# Shaping an antibody interface against a retrotransposon protein

The target is the Retrovirus-related Pol polyprotein from transposon TNT 1-94-like beta-barrel domain-containing protein, from Paniceae.

Target sequence: MKRSDPNSCVAERDTIEEEKRSGEWYVATGAAHHATWKRDLFSNLVDVENDGLCVHAADGTPMPVCGRGDVVTDDVVLPDVYYVPRLCTNLVSVGQLAGLDYCVGFGRGACVISSAAGTVVGRAHARGDGLYEVDFLRVPLGMP

Starting antibody Fv, with heavy chain (HC) and light chain (LC) each numbered sequentially: VH: EVQLVESGGGLVQPGGSLRLSCAASGLTFDGKIMRWVRQAPGKGLEWVSLIYADGSTDYADSVKGRFIISRHNSKNILYLQMNSLRAEDTAVYFCARKLSKGSAEVWGQGTAVTVSA VL: DIQLTQSPSFLSASVGDRVTITCRASQGVYLALAWYQQKPGRAPKLLIYAASKLQSGVPSRFSGSGSGTVFTLTISSLQPEDFATYYCQQYWPPGYTFGQGTKLEIK

In silico complex, binder last:
């Protein structure tokens, strides 16, 4: 049996918990920062412990940020993402994208993410539950 | 079973127009990226165009301004309107559902287009 | 559009050989690179996506490596069914270009 310590950044998962987690990315207007529970998505993860930084679940429960770095997959490339092992899903922050001068537009069941030049760099679709699941999102690392 | 079937190919004169169709069967249309890829006789694969679920599009430089990709959502049919055709547009045209998470990549068998005086 | 250049364009090899095909991109595409196999008169078949991930149903003798601008496809022990043309394809927006192809022939 695995247990988690509220102050620990060591991820402890059992098989049932992993099966309930989503490997998908969702666009979240309420998320202050990009975050993922999957450590293996990072190209350059730096562990951070005991800095007190947390993200909050919808019920207000604090979840420690255990690292940060860039995420690189074939569908998702994102700079400056929090490693949050207690998350049940992966989150794209609209605010963080807007801070890099990307435009995030919602309408007709789609979310389109565009660079300042108008190039589409990402897209998400509305699910039946109202969440926007990312189809792809590719933000160049080392943004000039 | 998921299938894509292209149709509408044929012989056309330079400067002419042709509309290709690609019908999907055996799936619920899930808003994935659909694309056209072509292959000239004895040549390699060349991407042509793609369309997202919301109708936004992208084109290869070689066809920009001449070809129009579109989709009929309720019929699960993808179209390629080809205008101002040139001899170099002669190819077999494939439609494909692009690989994405949760979805396998699917290709049709192609439809032949010949542009000849 | 991002240009992809494959080398070699032609490769002659024998059953049991190890072969490597290289794909070079004109700009970085991170891991957004796929490898396809195509036999005459047939649609392409996806082998590798995300630079190194093996598509379901593809034999483990196929492998991919690389990131950024230089990628390789390796076939560790050629089988008779592997003689085909191989293409790399990038899927970093904008554009979704293919390499010019590598024809792998029996020696």
């Amino acid at each position: 049996m695995k247990r988690s310590d509220p102050n620990s950044c060591v991820a402890e998962r059992d098989t049932i918990e992993e099966e309930k987690r989503s490997g998908e990315w969702y666009v979240a207007t309420g998320a202050a920062h990009h975050a993922t529970w999957k450590r293996d998505l990072f190209s350059n993860l730096v562990d951070v412990e005991n800095d007190g930084l947390c993200v909050h679940a919808a019920d207000g429960t604090p979840m420690p940020v255990c690292g940060r770095g860039d995420v690189v997959t074939d569908d998702v490339v994102l700079p400056d993402v929090y490693y949050v092992p207690r998350l049940c899903t992966n989150l794209v922050s609209v605010g963080q994208l807007a801070g890099l001068d990307y435009c995030v537009g919602f309408g007709r069941g789609a979310c389109v993410i565009s660079s300042a030049a108008g190039t589409v760099v990402g897209r998400a679709h509305a699910r039946g539950d109202g969440l926007y699941e990312v189809d792809f999102l590719r933000v160049p690392l080392g943004m000039p | 079973e998921v299938q894509l079937v292209e149709s509408g190919g044929g012989l056309v004169q330079p400067g002419g127009s042709l509309r290709l169709s690609c019908a999907a069967s055996g799936l619920t249309f899930d808003g994935k990226i659909m694309r056209w890829v072509r292959q000239a006789p004895g040549k390699g694969l060349e991407w042509v165009s793609l369309i997202y679920a919301d109708g936004s599009t992208d084109y290869a430089d070689s066809v920009k301004g001449r070809f129009i990709i579109s989709r009929h959502n309720s019929k699960n049919i993808l179209y390629l309107q080809m205008n101002s055709l040139r001899a170099e547009d002669t190819a077999v045209y494939f439609c494909a559902r692009k690989l994405s998470k949760g979805s396998a990549e699917v290709w049709g068998q192609g439809t032949a287009v010949t542009v000849s005086a | 559009d991002i240009q992809l250049t494959q080398s070699p364009s032609f490769l002659s090899a024998s059953v049991g050989d190890r072969v490597t095909i290289t794909c070079r991109a004109s700009q970085g595409v991170y891991l957004a690179l796929a490898w396809y196999q195509q036999k005459p008169g047939r649609a392409p078949k996806l082998l590798i996506y995300a630079a190194s991930k093996l598509q379901s149903g593809v034999p483990s003798r196929f492998s991919g490596s690389g990131s950024g601008t230089v990628f390789t496809l390796t076939i560790s022990s050629l089988q008779p069914e592997d003689f085909a043309t191989y293409y790399c394809q990038q899927y970093w927006p904008p554009g979704y270009t293919f390499g010019q192809g590598t024809k792998l022939e029996i020696k």

Every structure and outcome here reflects how a prediction model sees the interface, and none is a laboratory measurement.

## The third light-chain loop

Candidate 1 makes the substitution LC P93->L in CDR-L3, and predicted affinity rises over the starting design. The proline rests against target F136 and R138, whereas the leucine only grazes target V120. Elsewhere, the backbone of LC W92 gains a hydrogen bond to target R138, and HC A53 meets target H125.

Since the leucine itself does so little, a plausible inference is that removing the rigid proline lets the neighbouring backbone settle more favorably. This candidate becomes the working design.

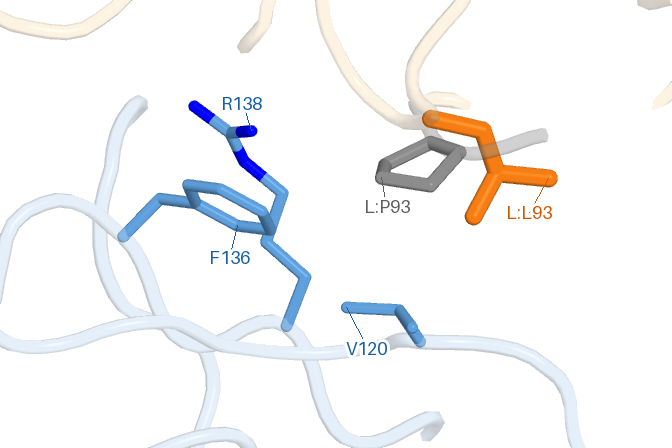
LC P93->L with target V120, F136 and R138, showing the old side chain in gray, the new one in orange and target residues in blue. These views use one predicted model apiece and draw its polar contacts as dashes; the text counts only contacts that most of the models share.

Candidate 2 introduces LC Y91->W in the same loop, and the modelled interface deteriorates sharply. The tyrosine lies against target D74 and hydrogen-bonds to it, while its backbone bonds to target R138. With tryptophan, the model cannot place the antibody reliably, so there are no new contacts to interpret. The larger ring may be unable to reproduce the tyrosine's bonding geometry. LC Y91 stays.

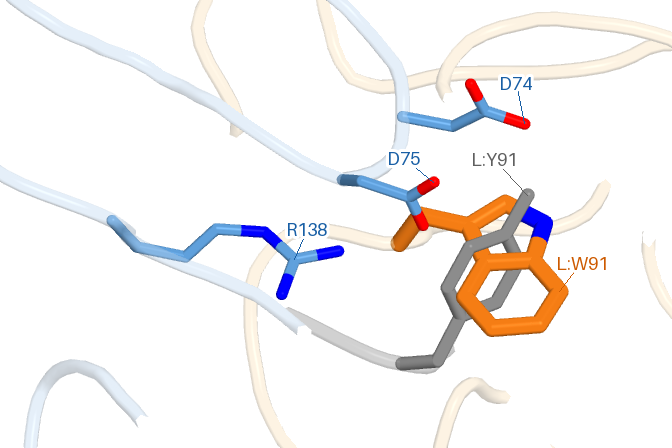
LC Y91->W beside target D74, D75 and R138.

With LC Y91->F, candidate 3, predicted affinity falls steeply. Phenylalanine keeps the backbone hydrogen bond to target R138 but loses both the hydrogen bond and the packing with target D74.

This comparison is informative because the two side chains differ only by a hydroxyl. Tyrosine's hydroxyl is a good donor to a carboxylate, and the result suggests that the ring alone cannot hold this part of the target. The working design is unchanged.

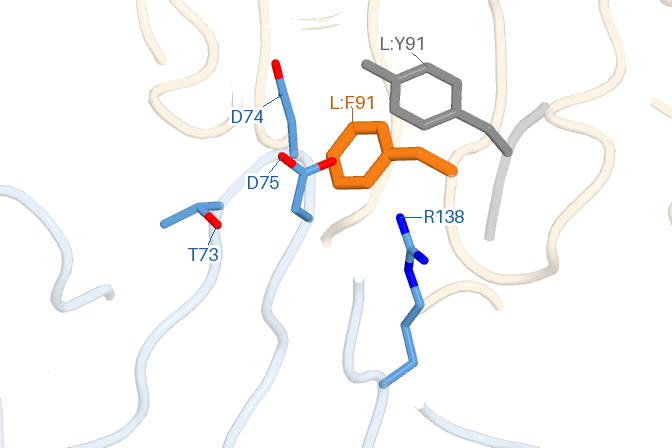
LC Y91->F with target T73, D74, D75 and R138.

## The light chain along target V72 to D74

Candidate 4 carries LC L31->I in CDR-L1, and the modelled interface deteriorates. Leucine touches target V72 and T73, while isoleucine reaches only V72. The hydrogen bond from LC Y30 to the backbone of target L141 disappears, as does the one from the LC W92 backbone to target R138.

A new salt bridge between HC K98 and target D75 apparently does not compensate. Isoleucine branches closer to the backbone than leucine does, which may shift the fit in this particular design. The substitution is dropped.

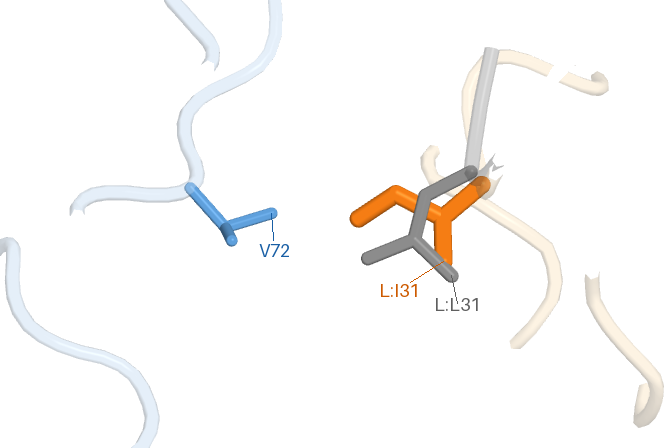
LC L31->I near target V72, with the old binder laid onto the new pose.

In candidate 5, LC Y91->K, predicted affinity falls by a wide margin. The tyrosine's bonds to target D74 and R138 give way to a complex too uncertain to interpret. Lysine might seem a natural partner for aspartate, but it is flexible, lacks a ring and could bring positive charge near target R138. Taken together, the variants at LC 91 suggest a need for a hydroxyl held in place by a ring, and tyrosine is retained.

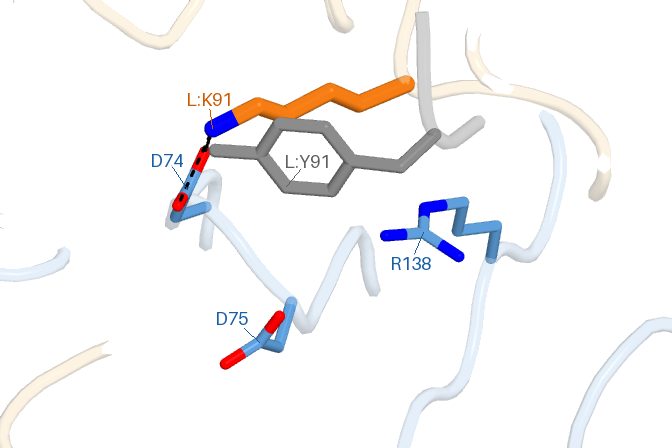
LC Y91->K alongside target D74, D75 and R138.

## The second heavy-chain loop and the first light-chain loop

Candidate 6 places HC S56->G in CDR-H2, and the modelled interface improves. Serine hydrogen-bonds to target R123, which glycine merely brushes. HC K101 also loses a hydrogen bond to the backbone of target V134, and HC D54 comes close to the similarly charged target D135.

These contacts do not explain the gain. Glycine can adopt backbone angles that other residues disfavor, so it may relax the loop, though that is conjecture. The working design now carries both LC P93->L and HC S56->G.

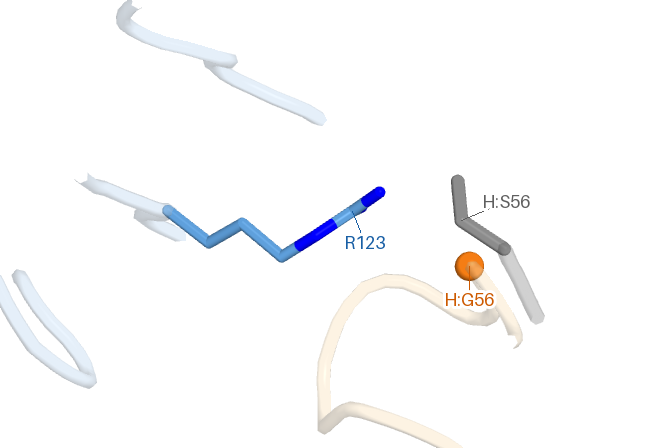
HC S56->G next to target R123.

Candidate 7 repeats LC L31->I on this updated design, and predicted affinity holds about level. Here leucine contacts target V72, T73 and D74, and isoleucine keeps T73 and D74. The hydrogen bonds lost in candidate 4 are not lost this time. The cost of a substitution can therefore depend on the rest of the antibody, even on a residue in the other chain. With no gain, LC L31 remains.

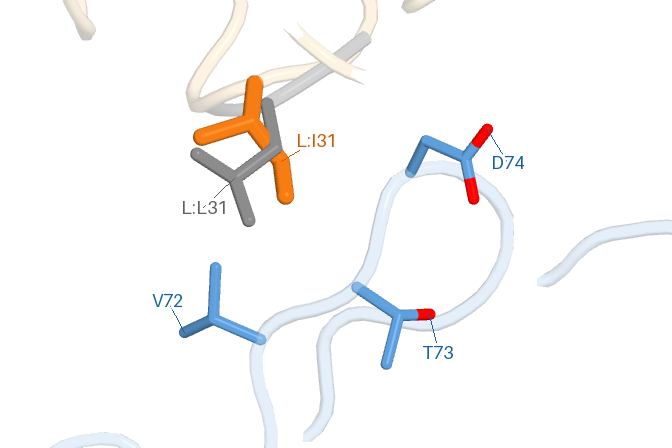
LC L31->I with target V72, T73 and D74.

## Across the heavy-chain loops

Candidate 8 is HC K32->Y in CDR-H1, and the modelled interface deteriorates severely. Neither residue makes a lasting contact with the target, yet contacts change elsewhere. HC K101 gains a backbone hydrogen bond to target D75, plus packing and a salt bridge with target E133. Meanwhile, LC Y30 loses its contact with target V77 and its bond to the target L141 backbone, and LC L31 leaves target T73.

The effect seems indirect, perhaps a shift of the antibody at the light chain's expense. The working design keeps HC K32.

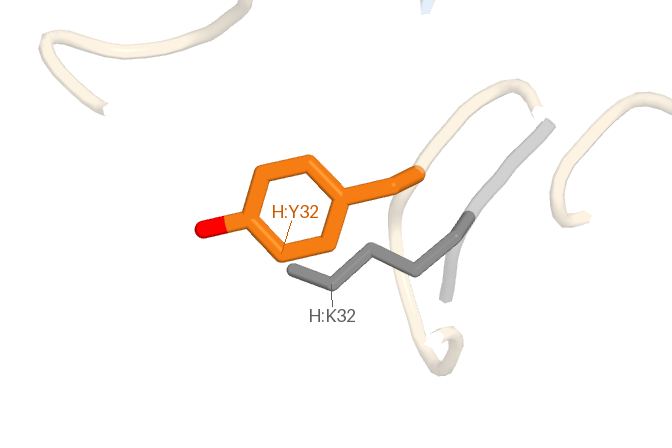
HC K32->Y, with no target residue close enough to draw.

For candidate 9, HC M34->I in the same loop, predicted affinity is essentially unchanged. Neither methionine nor isoleucine engages the target consistently. This position usually faces into the antibody domain, where one hydrophobic residue can plausibly stand in for another. The substitution is not carried forward.

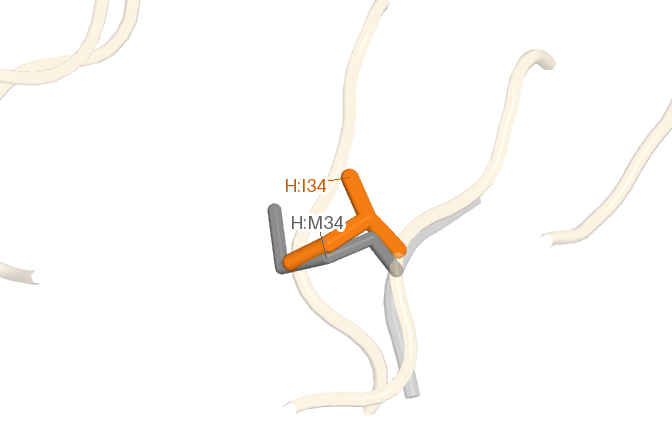
HC M34->I, with no target residue within drawing range.

Candidate 10 makes HC D54->N in CDR-H2, and predicted affinity falls. Aspartate nestles against target A110, R123 and H125 and forms a salt bridge with R123. Asparagine still touches A110 but offers R123 only a hydrogen bond. HC A53 also loses target H125, while HC K101 gains contact with target E24.

The two side chains are close in size, so charge is the likely difference. Pairing with target R123 appears to be worth more than relieving any repulsion from target D135. The aspartate stays.

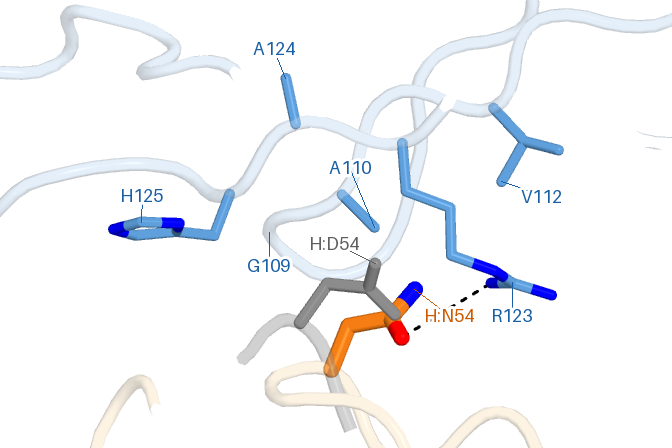
HC D54->N among target G109, A110, V112, R123, A124 and H125.

HC A104->G in CDR-H3, candidate 11, leaves the modelled interface about as good as before. The position has no persistent target contact with either residue, so the lost methyl group seems to matter little. In contrast to HC 56, glycine brings no benefit here, and it is not adopted.

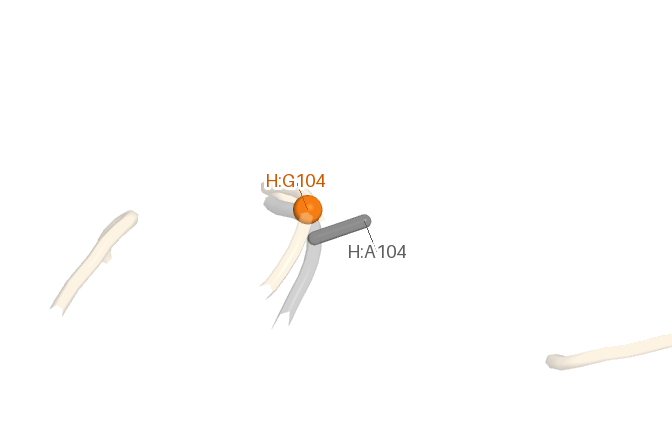
HC A104->G, with no target residue near enough to appear.

## The patches around target T73 and R123

Candidate 12 tries LC L31->V, and predicted affinity stays about the same. Valine gives up leucine's contact with target V72 but retains T73 and D74, just as isoleucine does in candidate 7. In this working design, a shorter aliphatic side chain appears sufficient. It offers no advantage, so leucine remains.

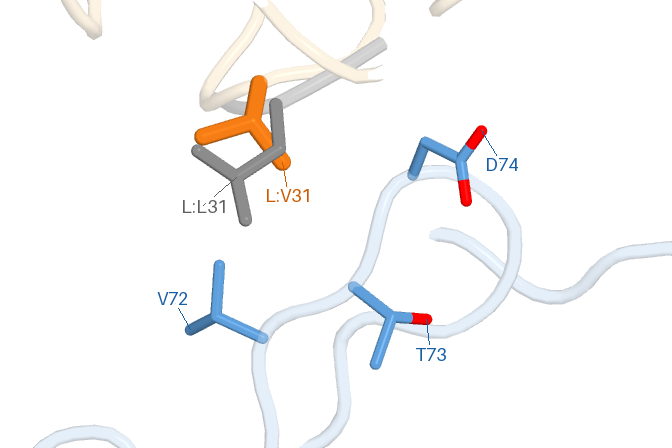
LC L31->V beside target V72, T73 and D74.

With HC D54->W, candidate 13, the modelled interface deteriorates drastically. The aspartate fits among target A110, R123 and H125, whereas the tryptophan variant yields no dependable binding arrangement. Tryptophan cannot form the salt bridge to target R123. Asparagine also lacks the charge but costs less, so bulk probably adds to the penalty. The substitution is discarded.

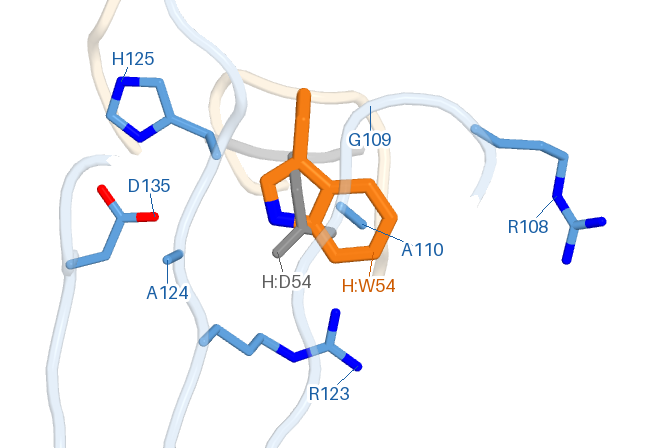
HC D54->W, with the variant laid onto the earlier design's pose, near target residues including A110, R123, H125 and D135.

## Aromatic side chains in CDR-H2 and CDR-L1

Candidate 14 introduces HC Y52->A, and predicted affinity falls. The tyrosine ring lies against target R123 and F136, while alanine hardly reaches R123 and loses F136. The backbone hydrogen bond from LC W92 to target R138 also goes. Aromatic rings pair well with both arginine and phenylalanine, and a methyl group presumably offers too little surface to replace one. HC Y52 is kept.

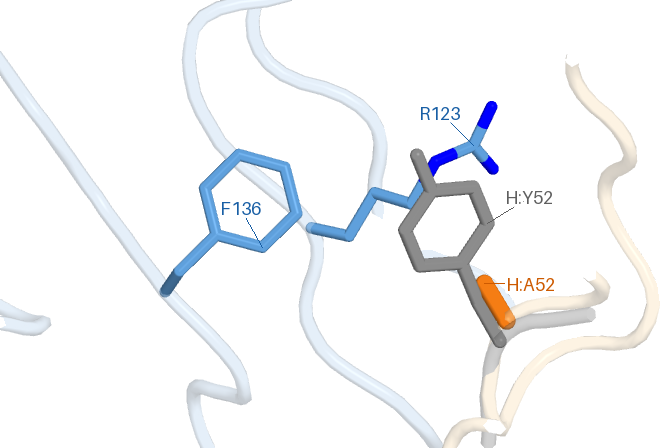
HC Y52->A with target R123 and F136.

In candidate 15, LC Y30->F, the modelled interface deteriorates. Phenylalanine preserves the packing against target V72, V77 and L141 but cannot make tyrosine's hydrogen bond to the L141 backbone. LC L31 also loses target V72 and T73, and LC A50 loses target D74, although LC L93 picks up target T119.

As at LC 91, removing a hydroxyl is costly. Here it may fix the ring's position and help seat the neighbouring light-chain residues. The tyrosine stays.

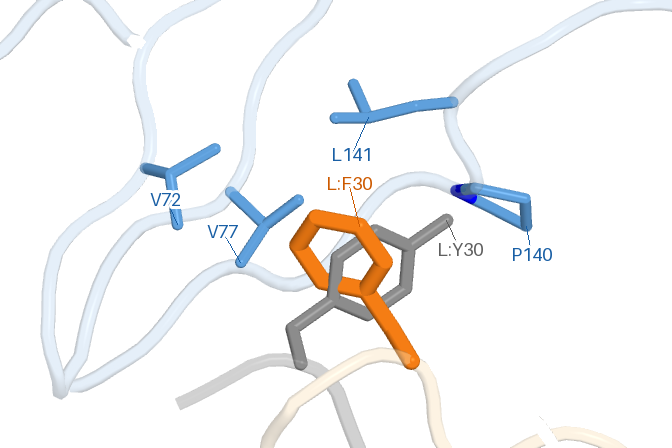
LC Y30->F among target V72, V77, P140 and L141.

Candidate 16, HC Y52->W, produces no appreciable change in predicted affinity. Tryptophan maintains the contacts with target R123 and F136 and extends to target D135, which HC I33 now touches too. Read alongside the alanine variant, this suggests that an aromatic surface is useful here, but that extra contact need not add anything. The working design retains tyrosine.

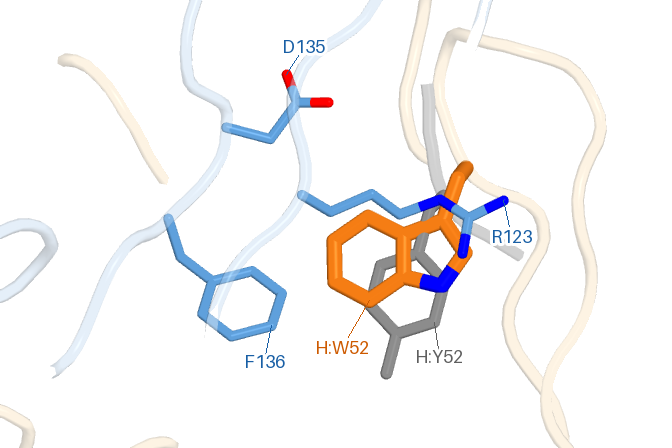
HC Y52->W beside target R123, D135 and F136.

## The second light-chain loop

Candidate 17 brings LC A50->K into CDR-L2, and predicted affinity falls. Alanine sits against target D74. Lysine instead touches target T73 and hydrogen-bonds to the backbone of target V72, forming no salt bridge with D74. LC L31 loses target V72 and T73, and LC W92 loses its backbone bond to target R138.

HC K101 gains a salt bridge with target E133 and backbone-mediated hydrogen bonds with target D75 and V134, without rescuing the result. The long lysine seems to displace its neighbour from the target, and alanine is retained.

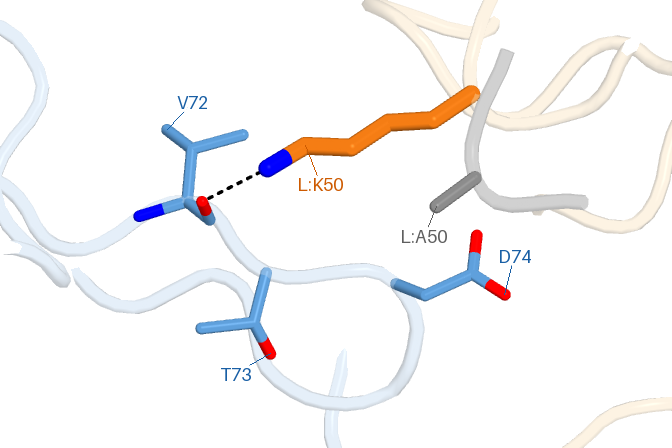
LC A50->K with target V72, T73 and D74.

## The whole interface

The best design overall is candidate 6, which combines LC P93->L with HC S56->G. Its predicted affinity is far above that of the starting design, and its interface is modelled with confidence.

Final sequence: VH: EVQLVESGGGLVQPGGSLRLSCAASGLTFDGKIMRWVRQAPGKGLEWVSLIYADGGTDYADSVKGRFIISRHNSKNILYLQMNSLRAEDTAVYFCARKLSKGSAEVWGQGTAVTVSA VL: DIQLTQSPSFLSASVGDRVTITCRASQGVYLALAWYQQKPGRAPKLLIYAASKLQSGVPSRFSGSGSGTVFTLTISSLQPEDFATYYCQQYWLPGYTFGQGTKLEIK

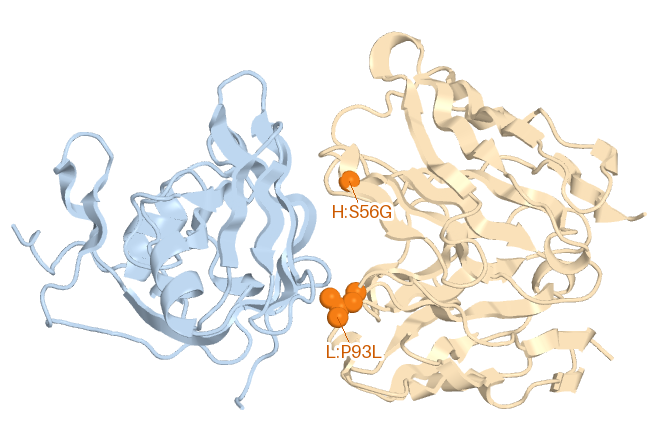
The final complex, with the target in pale blue, the binder in pale orange and the substitutions LC P93->L and HC S56->G as orange spheres.

On the light chain, the predictions favor tyrosines whose hydroxyls have partners: LC Y91 with target D74 above all, and LC Y30 with the backbone of target L141. LC W92, which is never varied, covers target V77, R138 and P140 and bonds to R138 through its backbone. Beside it, leucine is preferred to proline at LC 93. LC 31 accepts leucine, isoleucine or valine once HC G56 is present, and LC 50 does better with a small alanine than with lysine.

On the heavy chain, they favor a compact negative charge at HC 54 to pair with target R123, and tyrosine or tryptophan at HC 52 to lie against target R123 and F136. Glycine is preferred to serine at HC 56.

The predictions argue against removing either light-chain tyrosine hydroxyl, placing tryptophan or lysine at LC 91, replacing HC D54 with a neutral or bulky residue, or trimming HC 52 to alanine. Tyrosine at HC 32 is also strongly disfavored, despite having no direct contact. New salt bridges elsewhere do not make up for a disturbed light-chain fit, so the favored designs preserve the hold on target T73, D74, R138 and L141 together with the charge pair at target R123.